Reshaping a minibinder against a Eubacteriales phosphoesterase

The binder covers a patch of helices and loops on a phosphoesterase from Eubacteriales, where tryptophan, leucine and isoleucine side chains lie among arginines and acidic residues. It is an 86-residue minibinder that meets this surface mainly through its fourth and fifth helices. No design here has been made or assayed; structures and outcomes alike are computed.

Target sequence: MKIGILSDTHLSAGGILPRQVWESLADTEIILHAGDILTEDLLRDLALIAPVYAVLGNCDRNIEGLPSKRVLCCGKFKIGLTHGHLGAGKDTPDRAYHLFDGDQVDIIVFGHSHIPYQEVRNGVILFNPGSPTQKRGQEYYSIGILTINEEAENKEKAIRMNHIFFGRG

Starting binder: QLVERLKSYGIIKKYLEEIANIEEGREALKEIDEAYERGDISKAIAILVAVFFAYIVYEYPEDPETEEFRRELEEAIKELKREAKQ

In silico complex, binder last:
Amino acid sequence: MKIGILSDTHLSAGGILPRQVWESLADTEIILHAGDILTEDLLRDLALIAPVYAVLGNCDRNIEGLPSKRVLCCGKFKIGLTHGHLGAGKDTPDRAYHLFDGDQVDIIVFGHSHIPYQEVRNGVILFNPGSPTQKRGQEYYSIGILTINEEAENKEKAIRMNHIFFGRG
Amino acid sequence: QLVERLKSYGIIKKYLEEIANIEEGREALKEIDEAYERGDISKAIAILVAVFFAYIVYEYPEDPETEEFRRELEEAIKELKREAKQ
Repeated sequence: MKIGILSDTHLSAGGILPRQVWESLADTEIILHAGDILTEDLLRDLALIAPVYAVLGNCDRNIEGLPSKRVLCCGKFKIGLTHGHLGAGKDTPDRAYHLFDGDQVDIIVFGHSHIPYQEVRNGVILFNPGSPTQKRGQEYYSIGILTINEEAENKEKAIRMNHIFFGRG
Repeated sequence: QLVERLKSYGIIKKYLEEIANIEEGREALKEIDEAYERGDISKAIAILVAVFFAYIVYEYPEDPETEEFRRELEEAIKELKREAKQ
């Protein structure tokens, strides 16, 4: 199972997601968007590739039908999806982590900081894909790819999470 | 050829003809057909989506027919995905 992971695309109407992002999402079965989407058109356009599950970010103006938090089942694993602007904590990863207290998730996908990030905390994988369009202080733009091998003997061997880094030029 | 087949959709046909007037566009349309011919349907779809949004949505972001274009593109891609499952 291959899952595409985006966040903080910040695209207005007529904005462009780079061709490399579209090609990297080829063969994905699901696309996750961790918020700061801005227009529903992006979600609809991504849905041409694969089913899209999204959450609201702090810059989103109440896109209809989107929650601030999701728990998804992918194979035998639970994925928490949030933007990272809610919850308890001093920084974005802490807020994302604590938002899912009591949900017993295996993976937390978040955004908000535009910083590509991967950490294991108390057996939970914390992952921020960065931004494909607004890298801010980062050297590269990025997205995430999650691969789940449902036949693996344990979580460490079943789950692979990687960033795809690229430059504008 | 996939690109020629897609011309059965009215708005898609118009935009394929506009894309074919651009050198980079002609190269991308060739890549779509090459991916399709080798059976890489997912790659063909990804390039197709990328090209249409890069050259059409950027050029005509406020055009009223953009919604009808999205509906045509959704239908065309559904047919391609059914074909890939056979």

Each variant carries one or more swaps in the parent, the best binder so far, and is compared with it.

Carrying Ile12Met/Phe53Leu/Ala54Arg/Asp63His, the binder is predicted to attach more firmly. On helix 4, Phe53 lies against the target's Trp22, Asp45 and Leu48; leucine keeps the first two and trades Leu48 for Ile16. Arg54 also rests on target Ile16, which alanine only grazes, while binder Arg70 leaves target Asp41. Positions 12 and 63 make no lasting contact. Better coverage of Ile16 may explain the gain, although no swap is isolated. This variant becomes the parent.

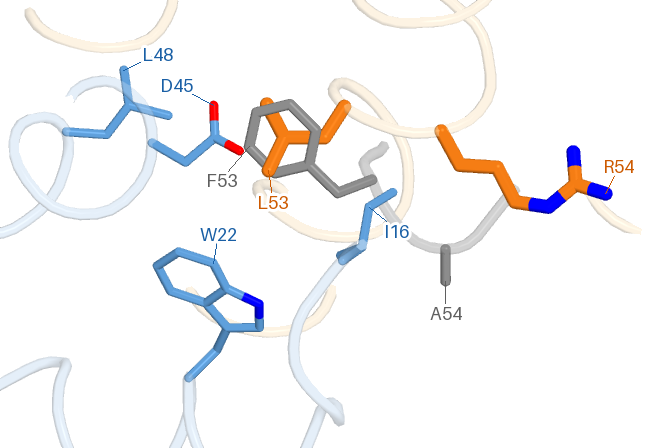
Phe53Leu and Ala54Arg, with old side chains gray, new ones orange, and target Ile16, Trp22, Asp45 and Leu48 blue. Only one of the repeated predictions is pictured each time, with dashes for its possible hydrogen bonds; the discussion ignores those that don't recur across predictions.

No effect on affinity is expected from Lys43Tyr. The helix 4 lysine lies against target Glu23, and tyrosine keeps that contact while adding a hydrogen bond to it. The bond may do little more than replace one to water. The parent stays.

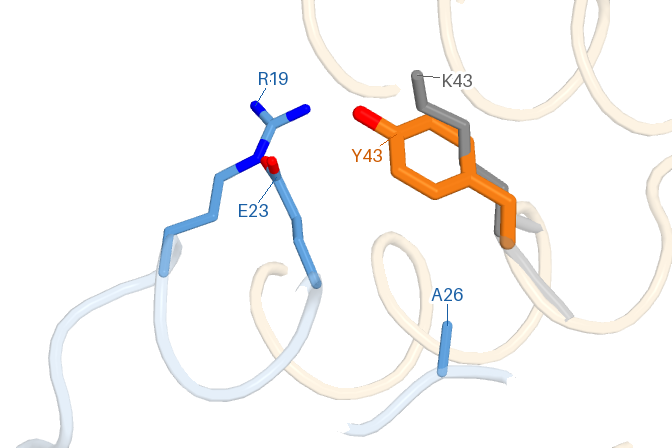
Lys43Tyr near target Arg19, Glu23 and Ala26, with the old binder laid onto the new pose.

Against the parent, Ser42Tyr/Ala46Ile is predicted to give a far poorer binder. On helix 4, Tyr42 presses on target Ala26 and Asp27, which serine only brushes. Ile46 keeps alanine's contacts with target Trp22 and Glu23 and adds Ala26. More contact need not mean a better fit: the extra bulk may crowd the helices, though either swap could be responsible.

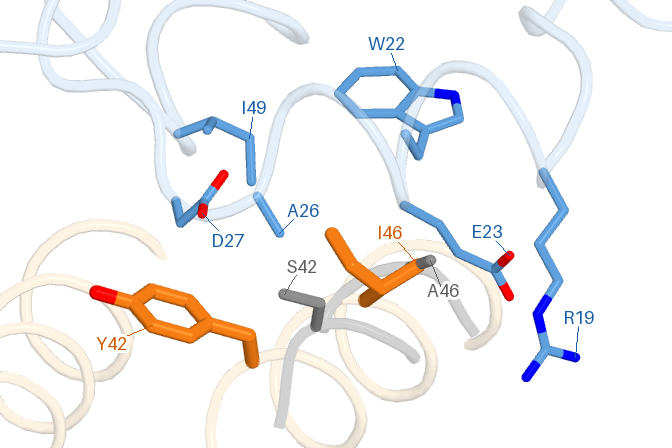
Ala46Ile and Ser42Tyr among target Arg19, Trp22, Glu23, Ala26, Asp27 and Ile49.

With Lys43Arg, the binder is expected to hold about as firmly as before. Arginine turns lysine's packing against target Glu23 into a salt bridge but approaches the positive target Arg19. Elsewhere, target Asp27 gains a hydrogen bond from binder Ser42 and a like-charged neighbour in binder Asp40. Binder Arg70 regains target Asp41, while binder Tyr58 loses target Gly14. These changes plausibly cancel, and lysine stays.

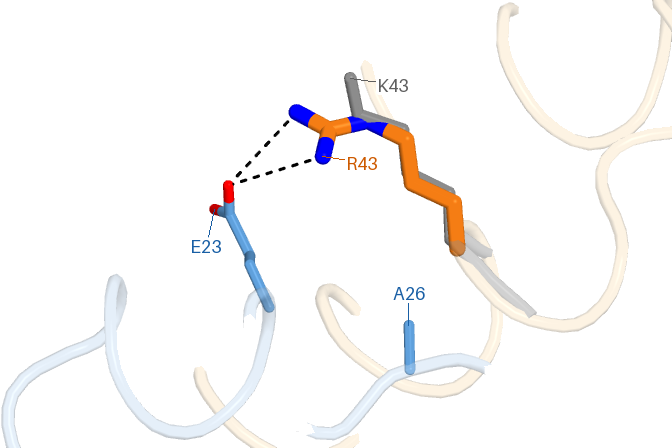
Lys43Arg beside target Glu23 and Ala26, with the old binder superimposed on the new pose.

The predicted effect of Ser42Met/Glu67Asp on affinity is detrimental. Met42 settles against target Ala26, which serine scarcely reaches, and binder Lys81 gains packing against target Ile49. On helix 5, however, Glu67's salt bridge to target Arg44 disappears. Aspartate has the same charge but is one carbon shorter, so lost reach is a reasonable explanation, with Met42 possibly contributing.

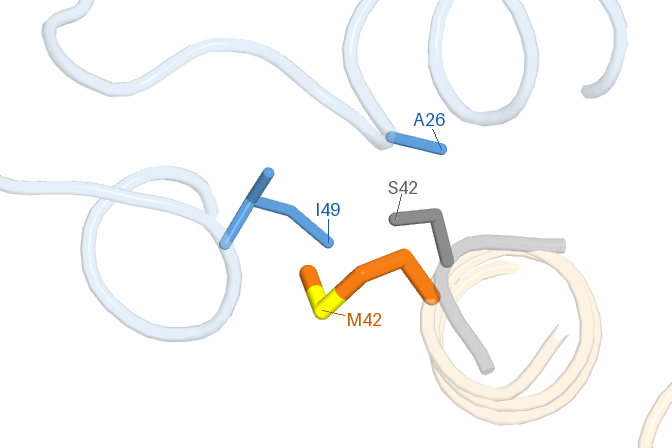
Ser42Met near target Ala26 and Ile49, with the old binder laid onto the new pose.

Relative to the parent, Arg70Asn is predicted to leave a much poorer binder. This helix 5 arginine lies along target Arg44, despite their like charges, and forms a salt bridge with target Asp45. The short, neutral asparagine only skims target Arg44 and Leu48, and binder Glu67 loses its bridge to Arg44 too. The lone swap suggests that Arg70 supports a network of charge pairs.

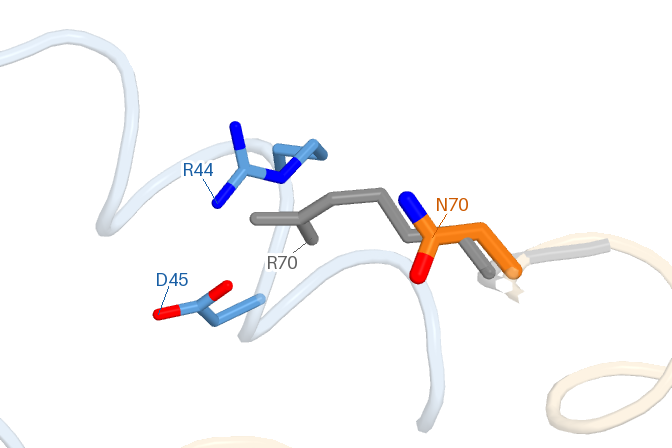
Arg70Asn with target Arg44 and Asp45.

Carrying Glu31Leu/Ala46Leu/Leu53Ala/Glu74Asp, the binder is expected to attach far less firmly. In the parent, Glu31 pairs with target Arg19, Ala46 meets target Trp22 and Glu23, Leu53 covers target Ile16, Trp22 and Asp45, and Glu74 touches target Leu48. The variant cannot be placed reliably on the target, so its contacts cannot explain the loss.

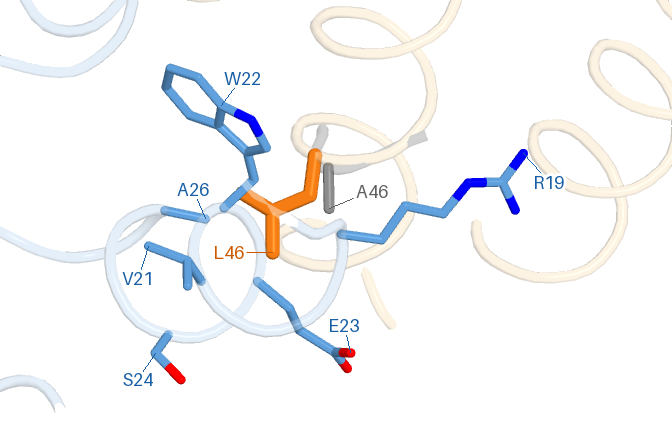
Ala46Leu near target Arg19, Trp22, Glu23 and Ala26, with the variant laid onto the parent's pose.

The computed effect of Tyr58Asn/Glu67Ile/Arg70Gln/Ile77Met on affinity is strongly detrimental. Tyr58, on helix 4, spans target Gly14, Ile16, Asp41 and Asp45, hydrogen bonding to the last; asparagine retains only Gly14. Ile67 and Gln70 give up the salt bridges to target Arg44 and Asp45, and Met77 hardly reaches target Leu48, where isoleucine fits closely. The result agrees with Arg70Asn, but the damage cannot be apportioned.

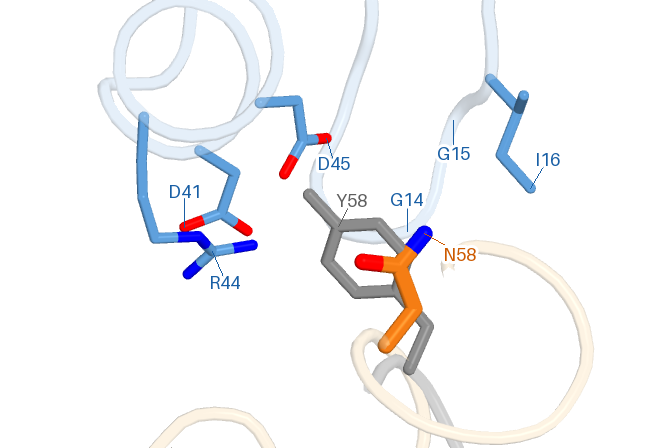
Tyr58Asn with target Gly14, Gly15, Ile16, Asp41, Arg44 and Asp45.

Compared with the parent, Glu31Trp leaves predicted binding essentially unchanged. The helix 3 glutamate forms a salt bridge with target Arg19, whereas tryptophan makes only glancing contact there. That bridge therefore seems dispensable, although the parent keeps it.

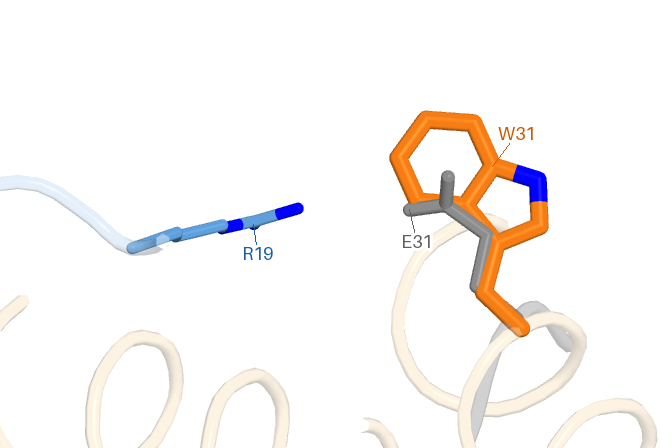
Glu31Trp beside target Arg19.

With Glu74Gln, the binder is predicted to hold the target more firmly. Both side chains extend from helix 5 to lie against target Leu48, but glutamine adds a hydrogen bond to the backbone of target Ala47. Its amide can donate to a backbone carbonyl, as a charged glutamate cannot, which probably accounts for the improvement. This variant becomes the parent.

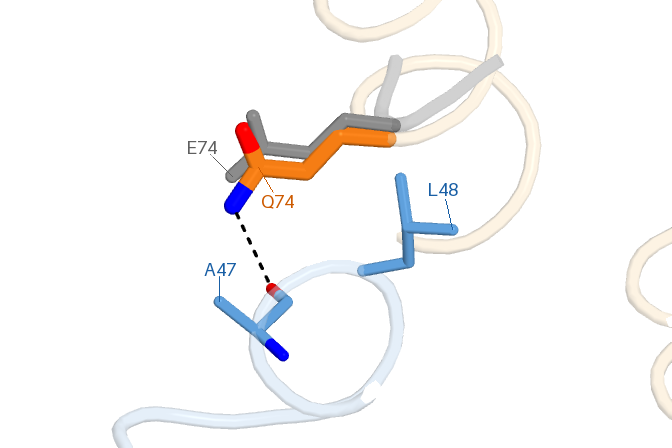
Glu74Gln with target Ala47 and Leu48.

Little or no effect on affinity is expected from Ala50Gly. Alanine and glycine at this helix 4 position both just graze target Ile16, suggesting that the methyl group contributes little. The swap is not kept.

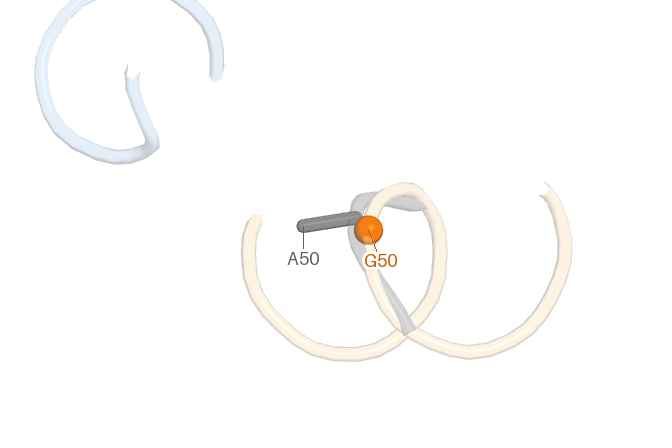
Ala50Gly, with no target residue close enough to be drawn.

Against the parent, Glu37Ala/Ala50Thr is predicted to make a better binder. Where Ala50 merely brushes target Ile16, threonine hydrogen bonds to target Arg19 and nestles against both Arg19 and Trp22. Its hydroxyl and methyl groups suit this partly polar, partly aromatic site. Position 37, on helix 3, has no persistent target contact in either form, making Thr50 the likelier cause, though the two are not separated. Both swaps pass into the new parent.

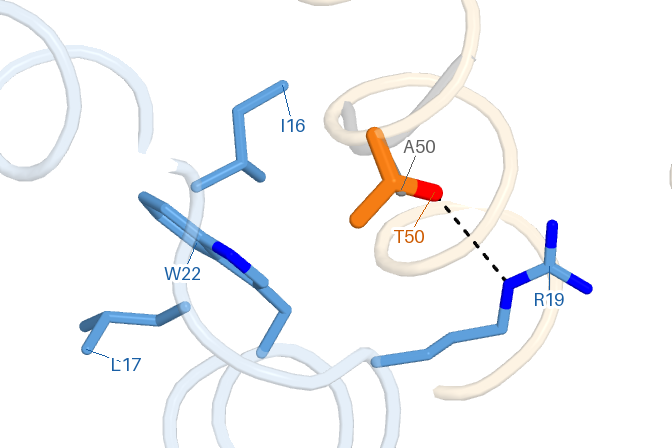
Ala50Thr among target Ile16, Leu17, Arg19 and Trp22.

Carrying Ser42Glu/Lys43Leu/Ile47Leu/Gln74Glu, the binder is expected to attach less firmly. Glu42 reaches further than serine onto target Ala26 but brings negative charge near target Asp27. Leu43 keeps target Glu23 and adds Arg19, which binder position 47 touches both before and after. Returning to Glu74 removes the hydrogen bond to target Ala47. That reversal undoes an earlier gain, and charge repulsion may add to the cost.

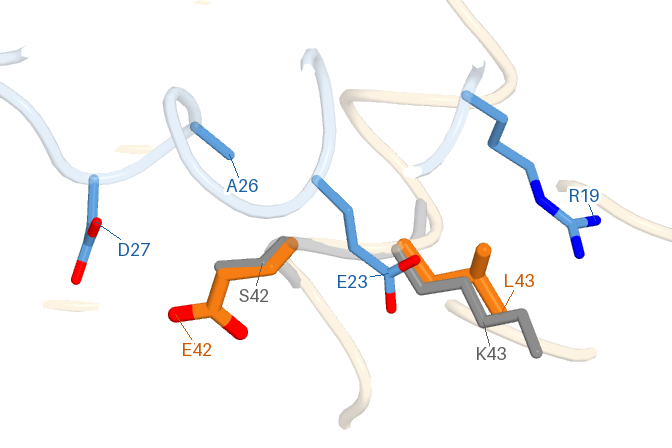
Ser42Glu and Lys43Leu with target Arg19, Glu23, Ala26 and Asp27.

The modelled effect of Ala46Asn on affinity is severely detrimental. Asparagine keeps alanine's contacts with target Trp22 and Glu23 and reaches Arg19 as well, while binder Lys43 loses its contact with Glu23. Isoleucine and leucine at position 46 also appear in much poorer variants, albeit with other swaps. Since these replacements differ in polarity but are all larger than alanine, limited room is the simplest inference.

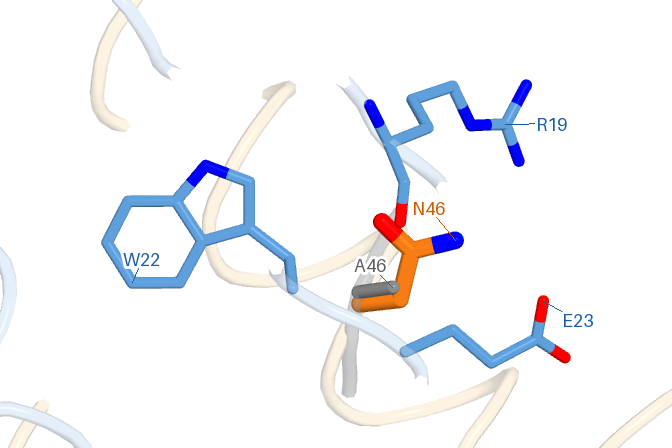
Ala46Asn beside target Arg19, Trp22 and Glu23.

Relative to the parent, Asp40Asn/Leu73Tyr is predicted to give a far poorer binder. Asn40 removes a negative charge from a binder loop near target Glu23, which would ordinarily seem helpful. On helix 5, Tyr73 rests on target Leu48 as leucine does, and binder Phe52 joins it, but binder Tyr58 loses its packing against target Asp41 and Asp45. The larger ring at 73 may disturb the neighbouring interface, though neither swap is examined alone.

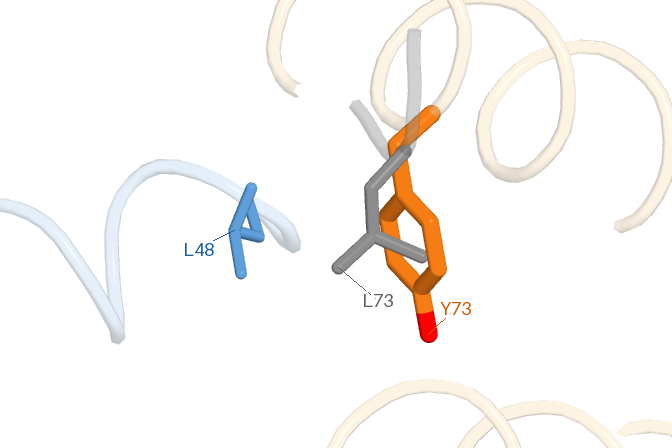
Leu73Tyr with target Leu48.

The best design overall is thus the parent carrying Ile12Met/Glu37Ala/Ala50Thr/Phe53Leu/Ala54Arg/Asp63His/Glu74Gln. It is predicted to bind far better than the starting design, and its interface is modelled with confidence.

Final binder: QLVERLKSYGIMKKYLEEIANIEEGREALKEIDEAYARGDISKAIAILVTVFLRYIVYEYPEHPETEEFRRELQEAIKELKREAKQ

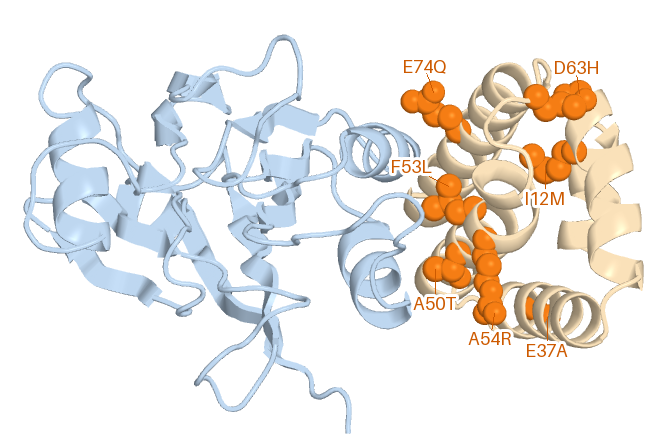
The final complex, with the target pale blue, the binder pale orange, and side chains that differ from the start as orange spheres.

Against this target, the predictions favor a helix 4 that fits closely around target Trp22: a small alanine at binder position 46, a nonpolar valine at 49, and a threonine at 50 that also hydrogen bonds to target Arg19. Binder Leu53 and Tyr58 cover target Ile16 and Asp45, although the evidence for them, as for Thr50, comes from combined swaps. On helix 5, the predictions favor long charged side chains, Arg70 and probably Glu67, opposite target Asp45 and Arg44. They also favor a hydrogen bond donor such as glutamine at 74, with the aliphatic Leu73 and Ile77 retained against target Leu48.

Binder positions 31 and 43 tolerate the single swaps tried, without predicted benefit. The clearest changes to avoid are enlarging Ala46 and removing Arg70. With less certainty, the predictions also discourage bulky or acidic residues at 42, a shorter acid at 67 and an aromatic ring at 73.